Student: The target is dihydrofolate reductase from Klebsiella aerogenes: MISLIAALAVDRVIGMENAMPWDLPADLAWFKRNTLNKPVVMGRLTWESIGRPLPGRKNIVISSKPGSDDRVQWVKSVDEAIAACGDAEEIMVIGGGRVYEQFLPKAHKLYLTHIDAEVEGDTHFPDYDPDEWESVFSEFHDADAQNSHSYCFEILERR

The starting design is a 91-residue minibinder: QISKEELKAILRLLRRLVRKMLRKLKREGKEDSEFFAYFTRAKFTLSSLLKENFPGENFDGDDDDDGDIDEDPAELRRIVSNFLIYYYLFI

Modelled complex:
Amino acid sequence: MISLIAALAVDRVIGMENAMPWDLPADLAWFKRNTLNKPVVMGRLTWESIGRPLPGRKNIVISSKPGSDDRVQWVKSVDEAIAACGDAEEIMVIGGGRVYEQFLPKAHKLYLTHIDAEVEGDTHFPDYDPDEWESVFSEFHDADAQNSHSYCFEILERR
Amino acid sequence: QISKEELKAILRLLRRLVRKMLRKLKREGKEDSEFFAYFTRAKFTLSSLLKENFPGENFDGDDDDDGDIDEDPAELRRIVSNFLIYYYLFI
């Protein structure tokens, strides 16, 4: 099963956590909790942003260029990334925007964090069809002593 | 990756630096600044991580460090933010 996990600003704007204008340790904990012990698939720019392998997860990087780090598995396509995951029950796609677009047609589950922040950006999470997806979990949180903005965790499953 | 003792040392150091920065910003009349809001949240988060990772240990002695801080608020924010992202992604 293929799942996408993403944090979305208003209008589905996305980016890397250290480039966004919020401090949300709760979202970082949500990301770890939902990806740990699963293979993770990312593009080269997402890999360059995190800078090292995520521990406790098989790291797979899609790039047309030769790999530069032997601690992760380098593949050249979506199909090769899926094959690299073997018989894993759930594959976690962690970004970025092009990789989300390529995997969305094959995905059955979305882990979304909706953050109440207006952010200028040209990268968006794909405009998924709400009639194809059922919200099976939703949990709203106000900003608090640790989290700079309100946010809503949501899990959607493909109908 | 990092040891429990290394984690403790880093969390304590960052918390001390954040507390010094908050006192500096307060002395400068900048309690309404975005930096003050950020470091207030960061102090709470670092304290919570110390409690979570080292239950039953007391770090109140760190509160007695009243030394000055020369770091630019933006640079300290980058350091603290990058460590917290590292913590949640890698620890």

Where do they meet?

Tutor: Binder helix 4 lays Tyr88, Leu89 and Phe90 on a largely hydrophobic surface that includes target Leu28, Phe31 and Leu54. Helix 2 faces a more polar patch around target Asp23 and Gln146. All the structures and binding effects here, however plausible, are predictions rather than measurements.

Student: Tell me whether R16E affects binding.

Tutor: It isn't predicted to. Binder position 16, on helix 1, makes no lasting target contact with either charge. Elsewhere, binder Arg77 loses its salt bridge to target Asp23 at no apparent cost. The starting design remains the current lead.

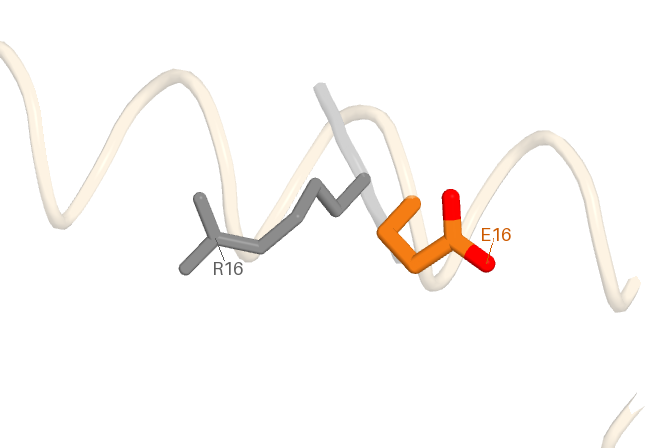
R16E, with the old side chain gray and the new one orange; target residues, otherwise blue, are too distant to appear. Each close-up shows one of several predicted models, with close polar atoms joined by dashes; the text counts only contacts that most of the models share.

Student: Assuming I85H/L89W/I91D were built, would it beat the current lead?

Tutor: Probably not; it is predicted to fall far short. In the lead, Ile85 rests on target Asn18, Leu89 on target Phe31 and Leu54, and Ile91's backbone hydrogen-bonds to target Lys32. Tryptophan may be too bulky, but the mutant cannot be placed reliably, and no single swap can be blamed.

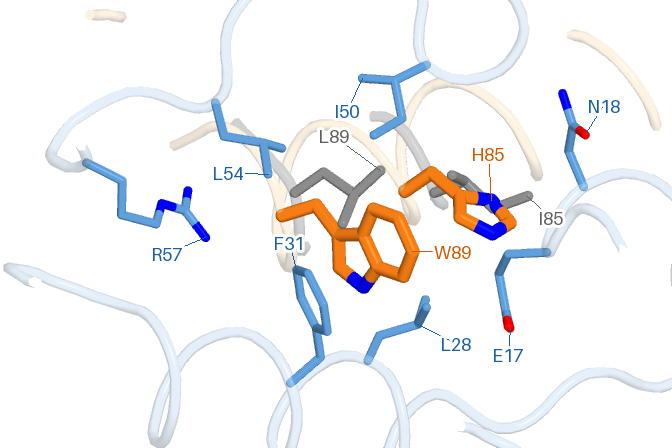
L89W and I85H, with target Asn18, Phe31 and Leu54.

Student: With R77K/Y88V/F90V, does the binder hold on any differently?

Tutor: Yes, its predicted hold is far weaker. Binder Tyr88 normally covers target Pro25, Leu28 and Ala29, while Phe90 lies along target Arg52 to Pro55. Valines probably cannot span those surfaces, though the binding geometry is uncertain and position 77 changes too.

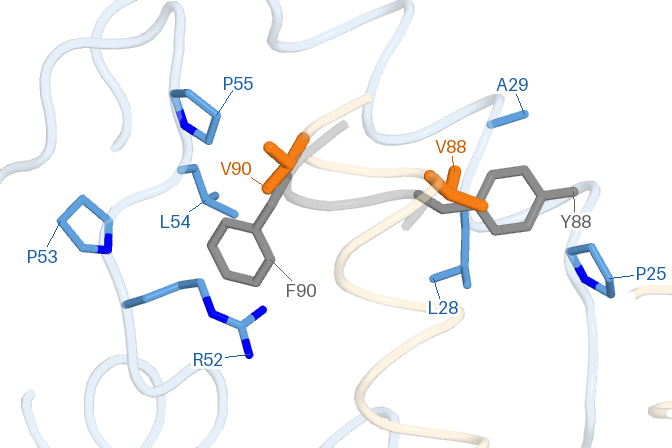
Y88V and F90V, with target Pro25, Leu28, Ala29 and Arg52 to Pro55.

Student: Does S48T/I85N/Y88R affect binding?

Tutor: It seems to: predicted binding weakens sharply, leaving no trustworthy arrangement to inspect. Binder Ser48 only grazes target Gln146, whereas Ile85 and Tyr88 supply packing. Making both more polar, with a charge facing target Leu28, plausibly spoils it.

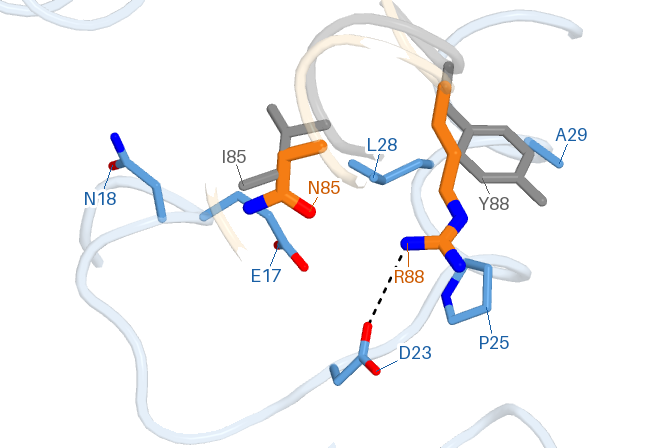
Y88R and I85N, with target Asn18, Pro25, Leu28 and Ala29.

Student: Would Y38K/T45N/F90M beat the current lead?

Tutor: Probably not; it is expected to fall short. Binder Asn45 keeps threonine's hydrogen bond to target Gln146, but Lys38 hardly reaches target Asp23, where tyrosine packs. Met90 retains target Leu54 and Pro55 while losing Arg52 and Pro53. Either loss of a ring could matter.

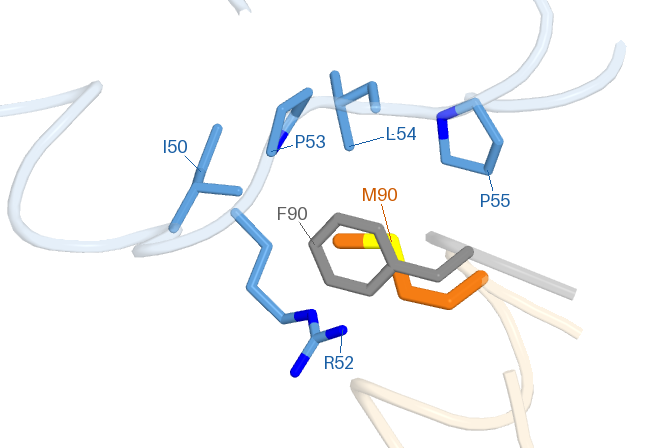
F90M, with target Ile50 and Arg52 to Pro55.

Student: If we swap in Y88W/F90V, does the hold change?

Tutor: Yes, it is predicted to loosen. The mutant's placement is unclear, so I can only infer that tryptophan fits poorly by target Leu28, or that valine leaves the target's Leu54 loop uncovered.

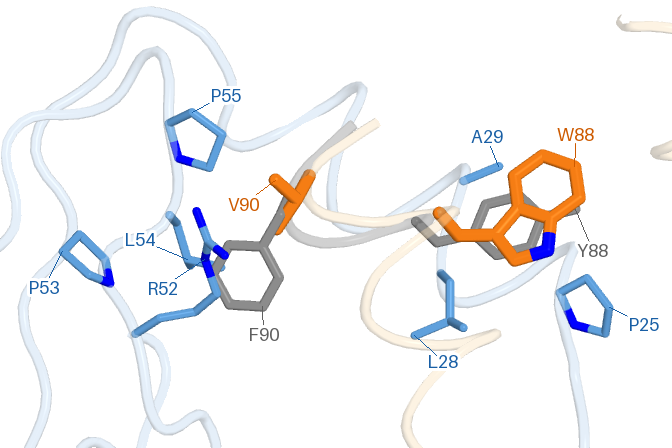
F90V and Y88W, with target Pro25, Leu28, Arg52 and Leu54.

Student: Tell me whether S48Q/R77F affects binding.

Tutor: It seems to: modelled binding weakens. Binder Phe77 cannot form arginine's salt bridge to target Asp23, and Gln48 needs more room than serine beside target Gln146. Without a dependable structure, the cause stays open.

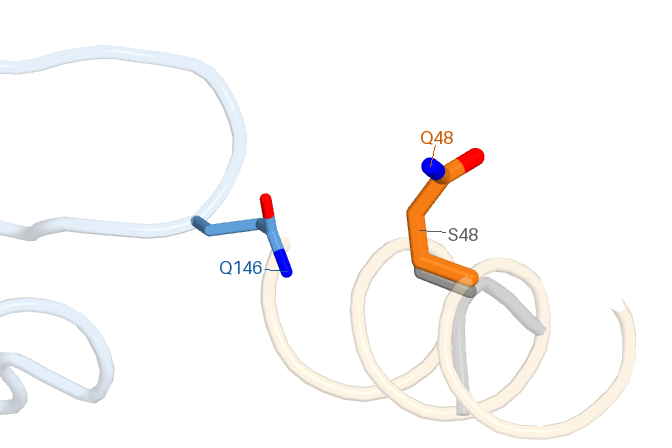
S48Q, with target Gln146.

Student: Assuming F44N were built, would it beat the current lead?

Tutor: Most likely, yes; predicted binding improves. On binder helix 2, Phe44 leans against target Ala145 and Gln146. Asn44 still touches Ala145 and adds a hydrogen bond to its backbone, suggesting that a small amide suits this polar loop. The binder's Arg77 salt bridge disappears again. This mutant becomes the current lead.

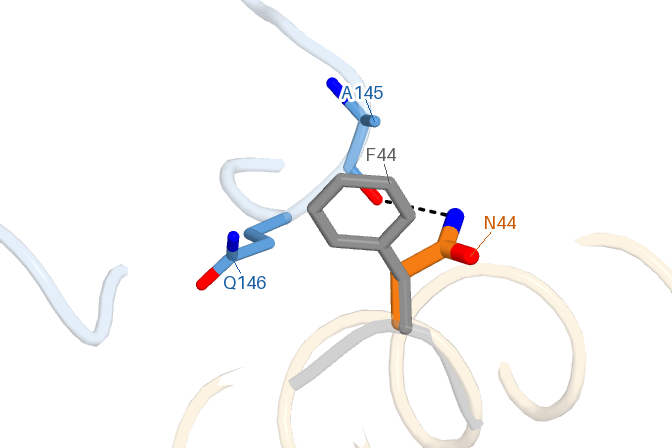
F44N, with target Ala145 and Gln146.

Student: If we add R41I/L84W, does the binder hold on differently?

Tutor: Yes, it is predicted to lose much of its hold. Binder Ile41 gives up arginine's salt bridge to target Asp23 and its contact with Ser148. Binder Trp84 reaches target Pro25 and Gln146, unlike leucine, but the binder shifts and Asn44 leaves target Ala145. Lost charge, added bulk or both may be responsible.

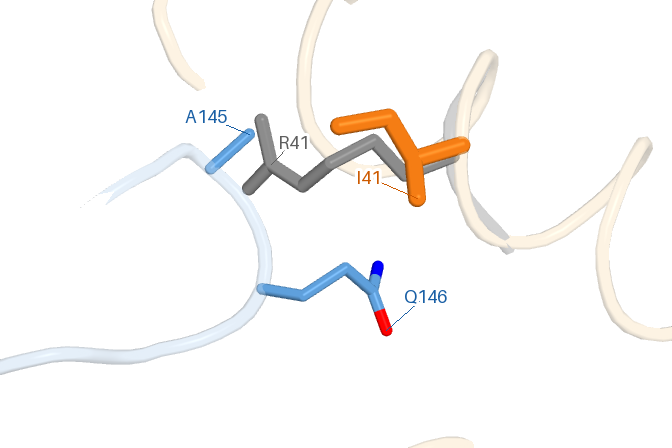
R41I, with the old binder laid onto the new pose, beside target Ala145 and Gln146.

Student: Does R77H affect binding?

Tutor: It doesn't appear to in the predictions. By now binder Arg77 only brushes target Asp23, so histidine, which makes no stable contact, probably has little to lose. The current lead keeps arginine.

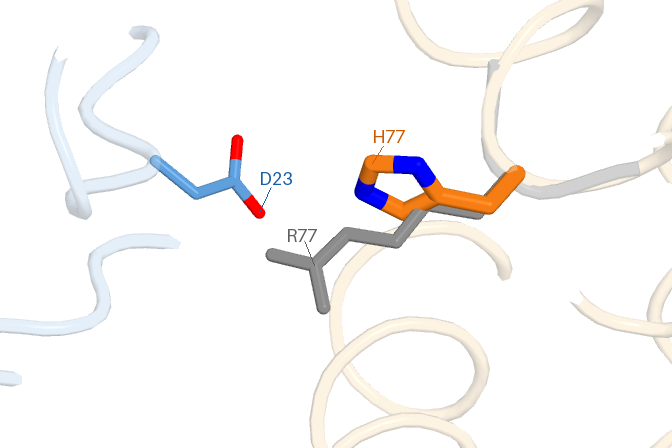
R77H, with target Asp23.

Student: Would Y38F/S81K/L89Y outdo the current lead?

Tutor: Most likely, yes; computed binding improves. Binder Ser81 has no regular partner, but Lys81 forms a salt bridge with target Asp23, hydrogen-bonds to Met20's backbone and lies against Asn18. Binder Tyr89 keeps leucine's contacts and extends to target Ile50, while Phe38 still rests on target Asp23. Longer reach at 81 and 89 plausibly helps, though neither is isolated. All three swaps carry forward.

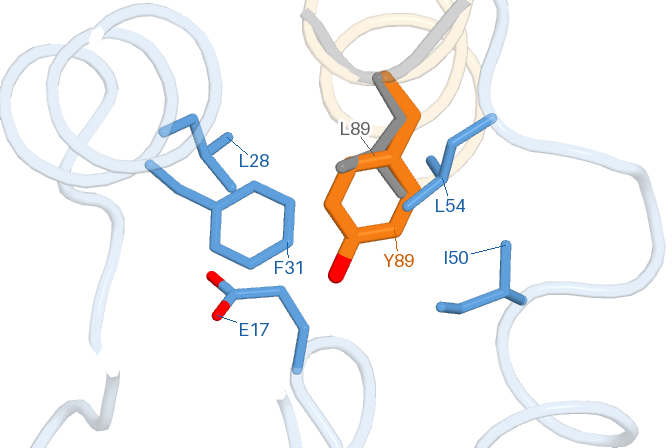
L89Y, with target Leu28, Phe31, Ile50 and Leu54.

Student: If we swap in F90Y, is the hold any different?

Tutor: Yes, the predicted hold weakens. Binder Tyr90 gains hydrogen bonds to the backbones of target Ile50 and Arg52, but loses phenylalanine's packing against Ile50 and Pro53. Binder Tyr89 also loses target Ile50. Snug nonpolar contact seems worth more here than the new bonds, and Phe90 stays.

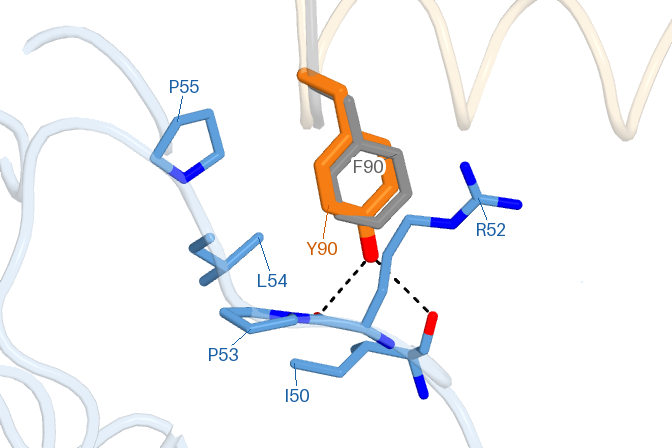
F90Y, with target Ile50 and Arg52 to Pro55.

Student: Tell me whether I2L/F38Y affects binding.

Tutor: It seems to: predicted binding weakens. Binder position 2 has no lasting contact either way, and both rings at 38 meet target Asp23, but binder Lys81 loses its salt bridge there. The restored hydroxyl may disturb that pairing, though I2L cannot be excluded. Neither swap is kept.

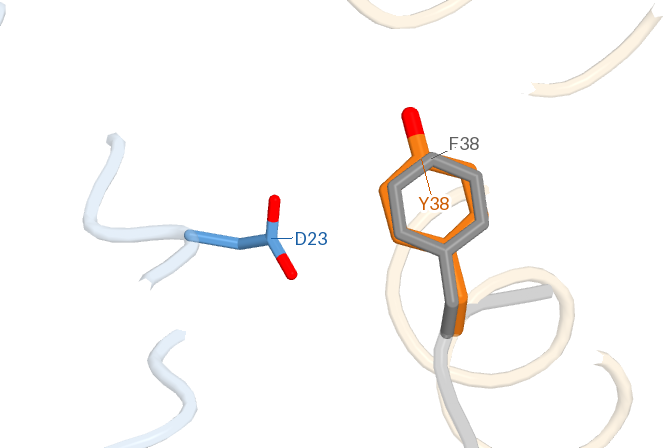
F38Y, with target Asp23.

Student: Assuming D32G/L84I were built, would it beat the current lead?

Tutor: Most likely, yes; it is predicted to bind better, and both swaps stay. The contacts don't explain why. Binder position 32 is in a loop with no persistent target contact, and either residue at 84 just skims target Leu28. Binder Phe90 even loses target Pro55, and Ile91 its hydrogen bond to target Lys32.

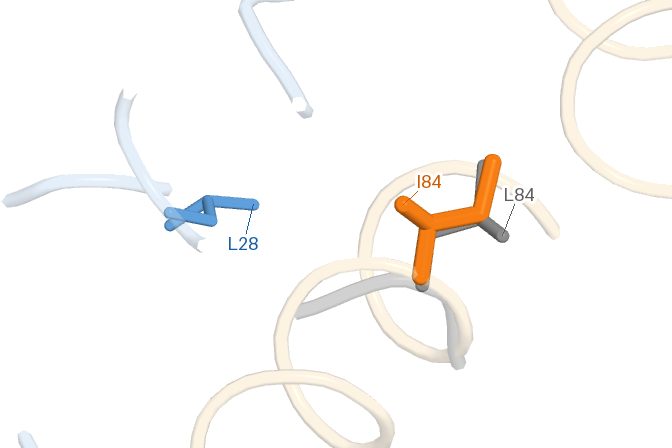
L84I, with target Leu28.

Student: Which design comes out best overall?

Tutor: The one carrying D32G/Y38F/F44N/S81K/L84I/L89Y, predicted to bind far better than the start: QISKEELKAILRLLRRLVRKMLRKLKREGKEGSEFFAFFTRAKNTLSSLLKENFPGENFDGDDDDDGDIDEDPAELRRIVKNFIIYYYYFI

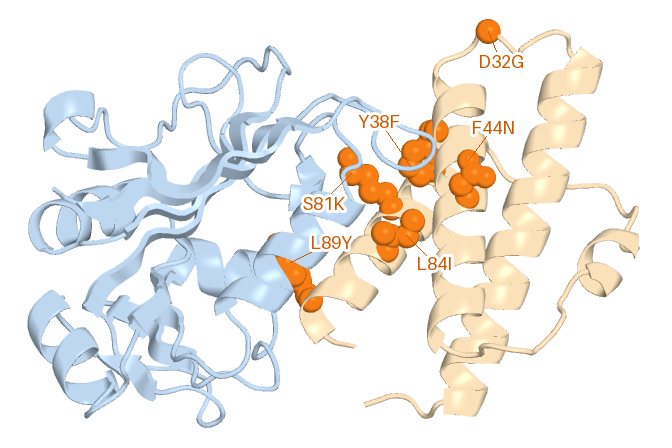
The final complex, with the target pale blue, the binder pale orange and side chains that differ from the start as orange spheres.

Student: So what does this target want from a binder?

Tutor: The predictions favor aromatic rings on binder helix 4: Tyr88 over target Pro25, Leu28 and Ala29, Tyr89 against target Phe31, Ile50 and Leu54, and Phe90 along target Arg52 to Leu54. Nearby, Ile85 packs against target Asn18, and Tyr86 hydrogen-bonds to target Arg52.

On the polar side, they favor positively charged Arg41 and Lys81 around target Asp23, with Phe38 alongside, and a small amide at 44 for target Ala145's backbone.

They disfavor a hydroxyl on binder Phe90. Less certainly, since those swaps come in groups, they also disfavor shrinking the rings at 88 and 90, putting a charge at 88, removing the charge at 41, or placing tryptophan at 84, 88 or 89.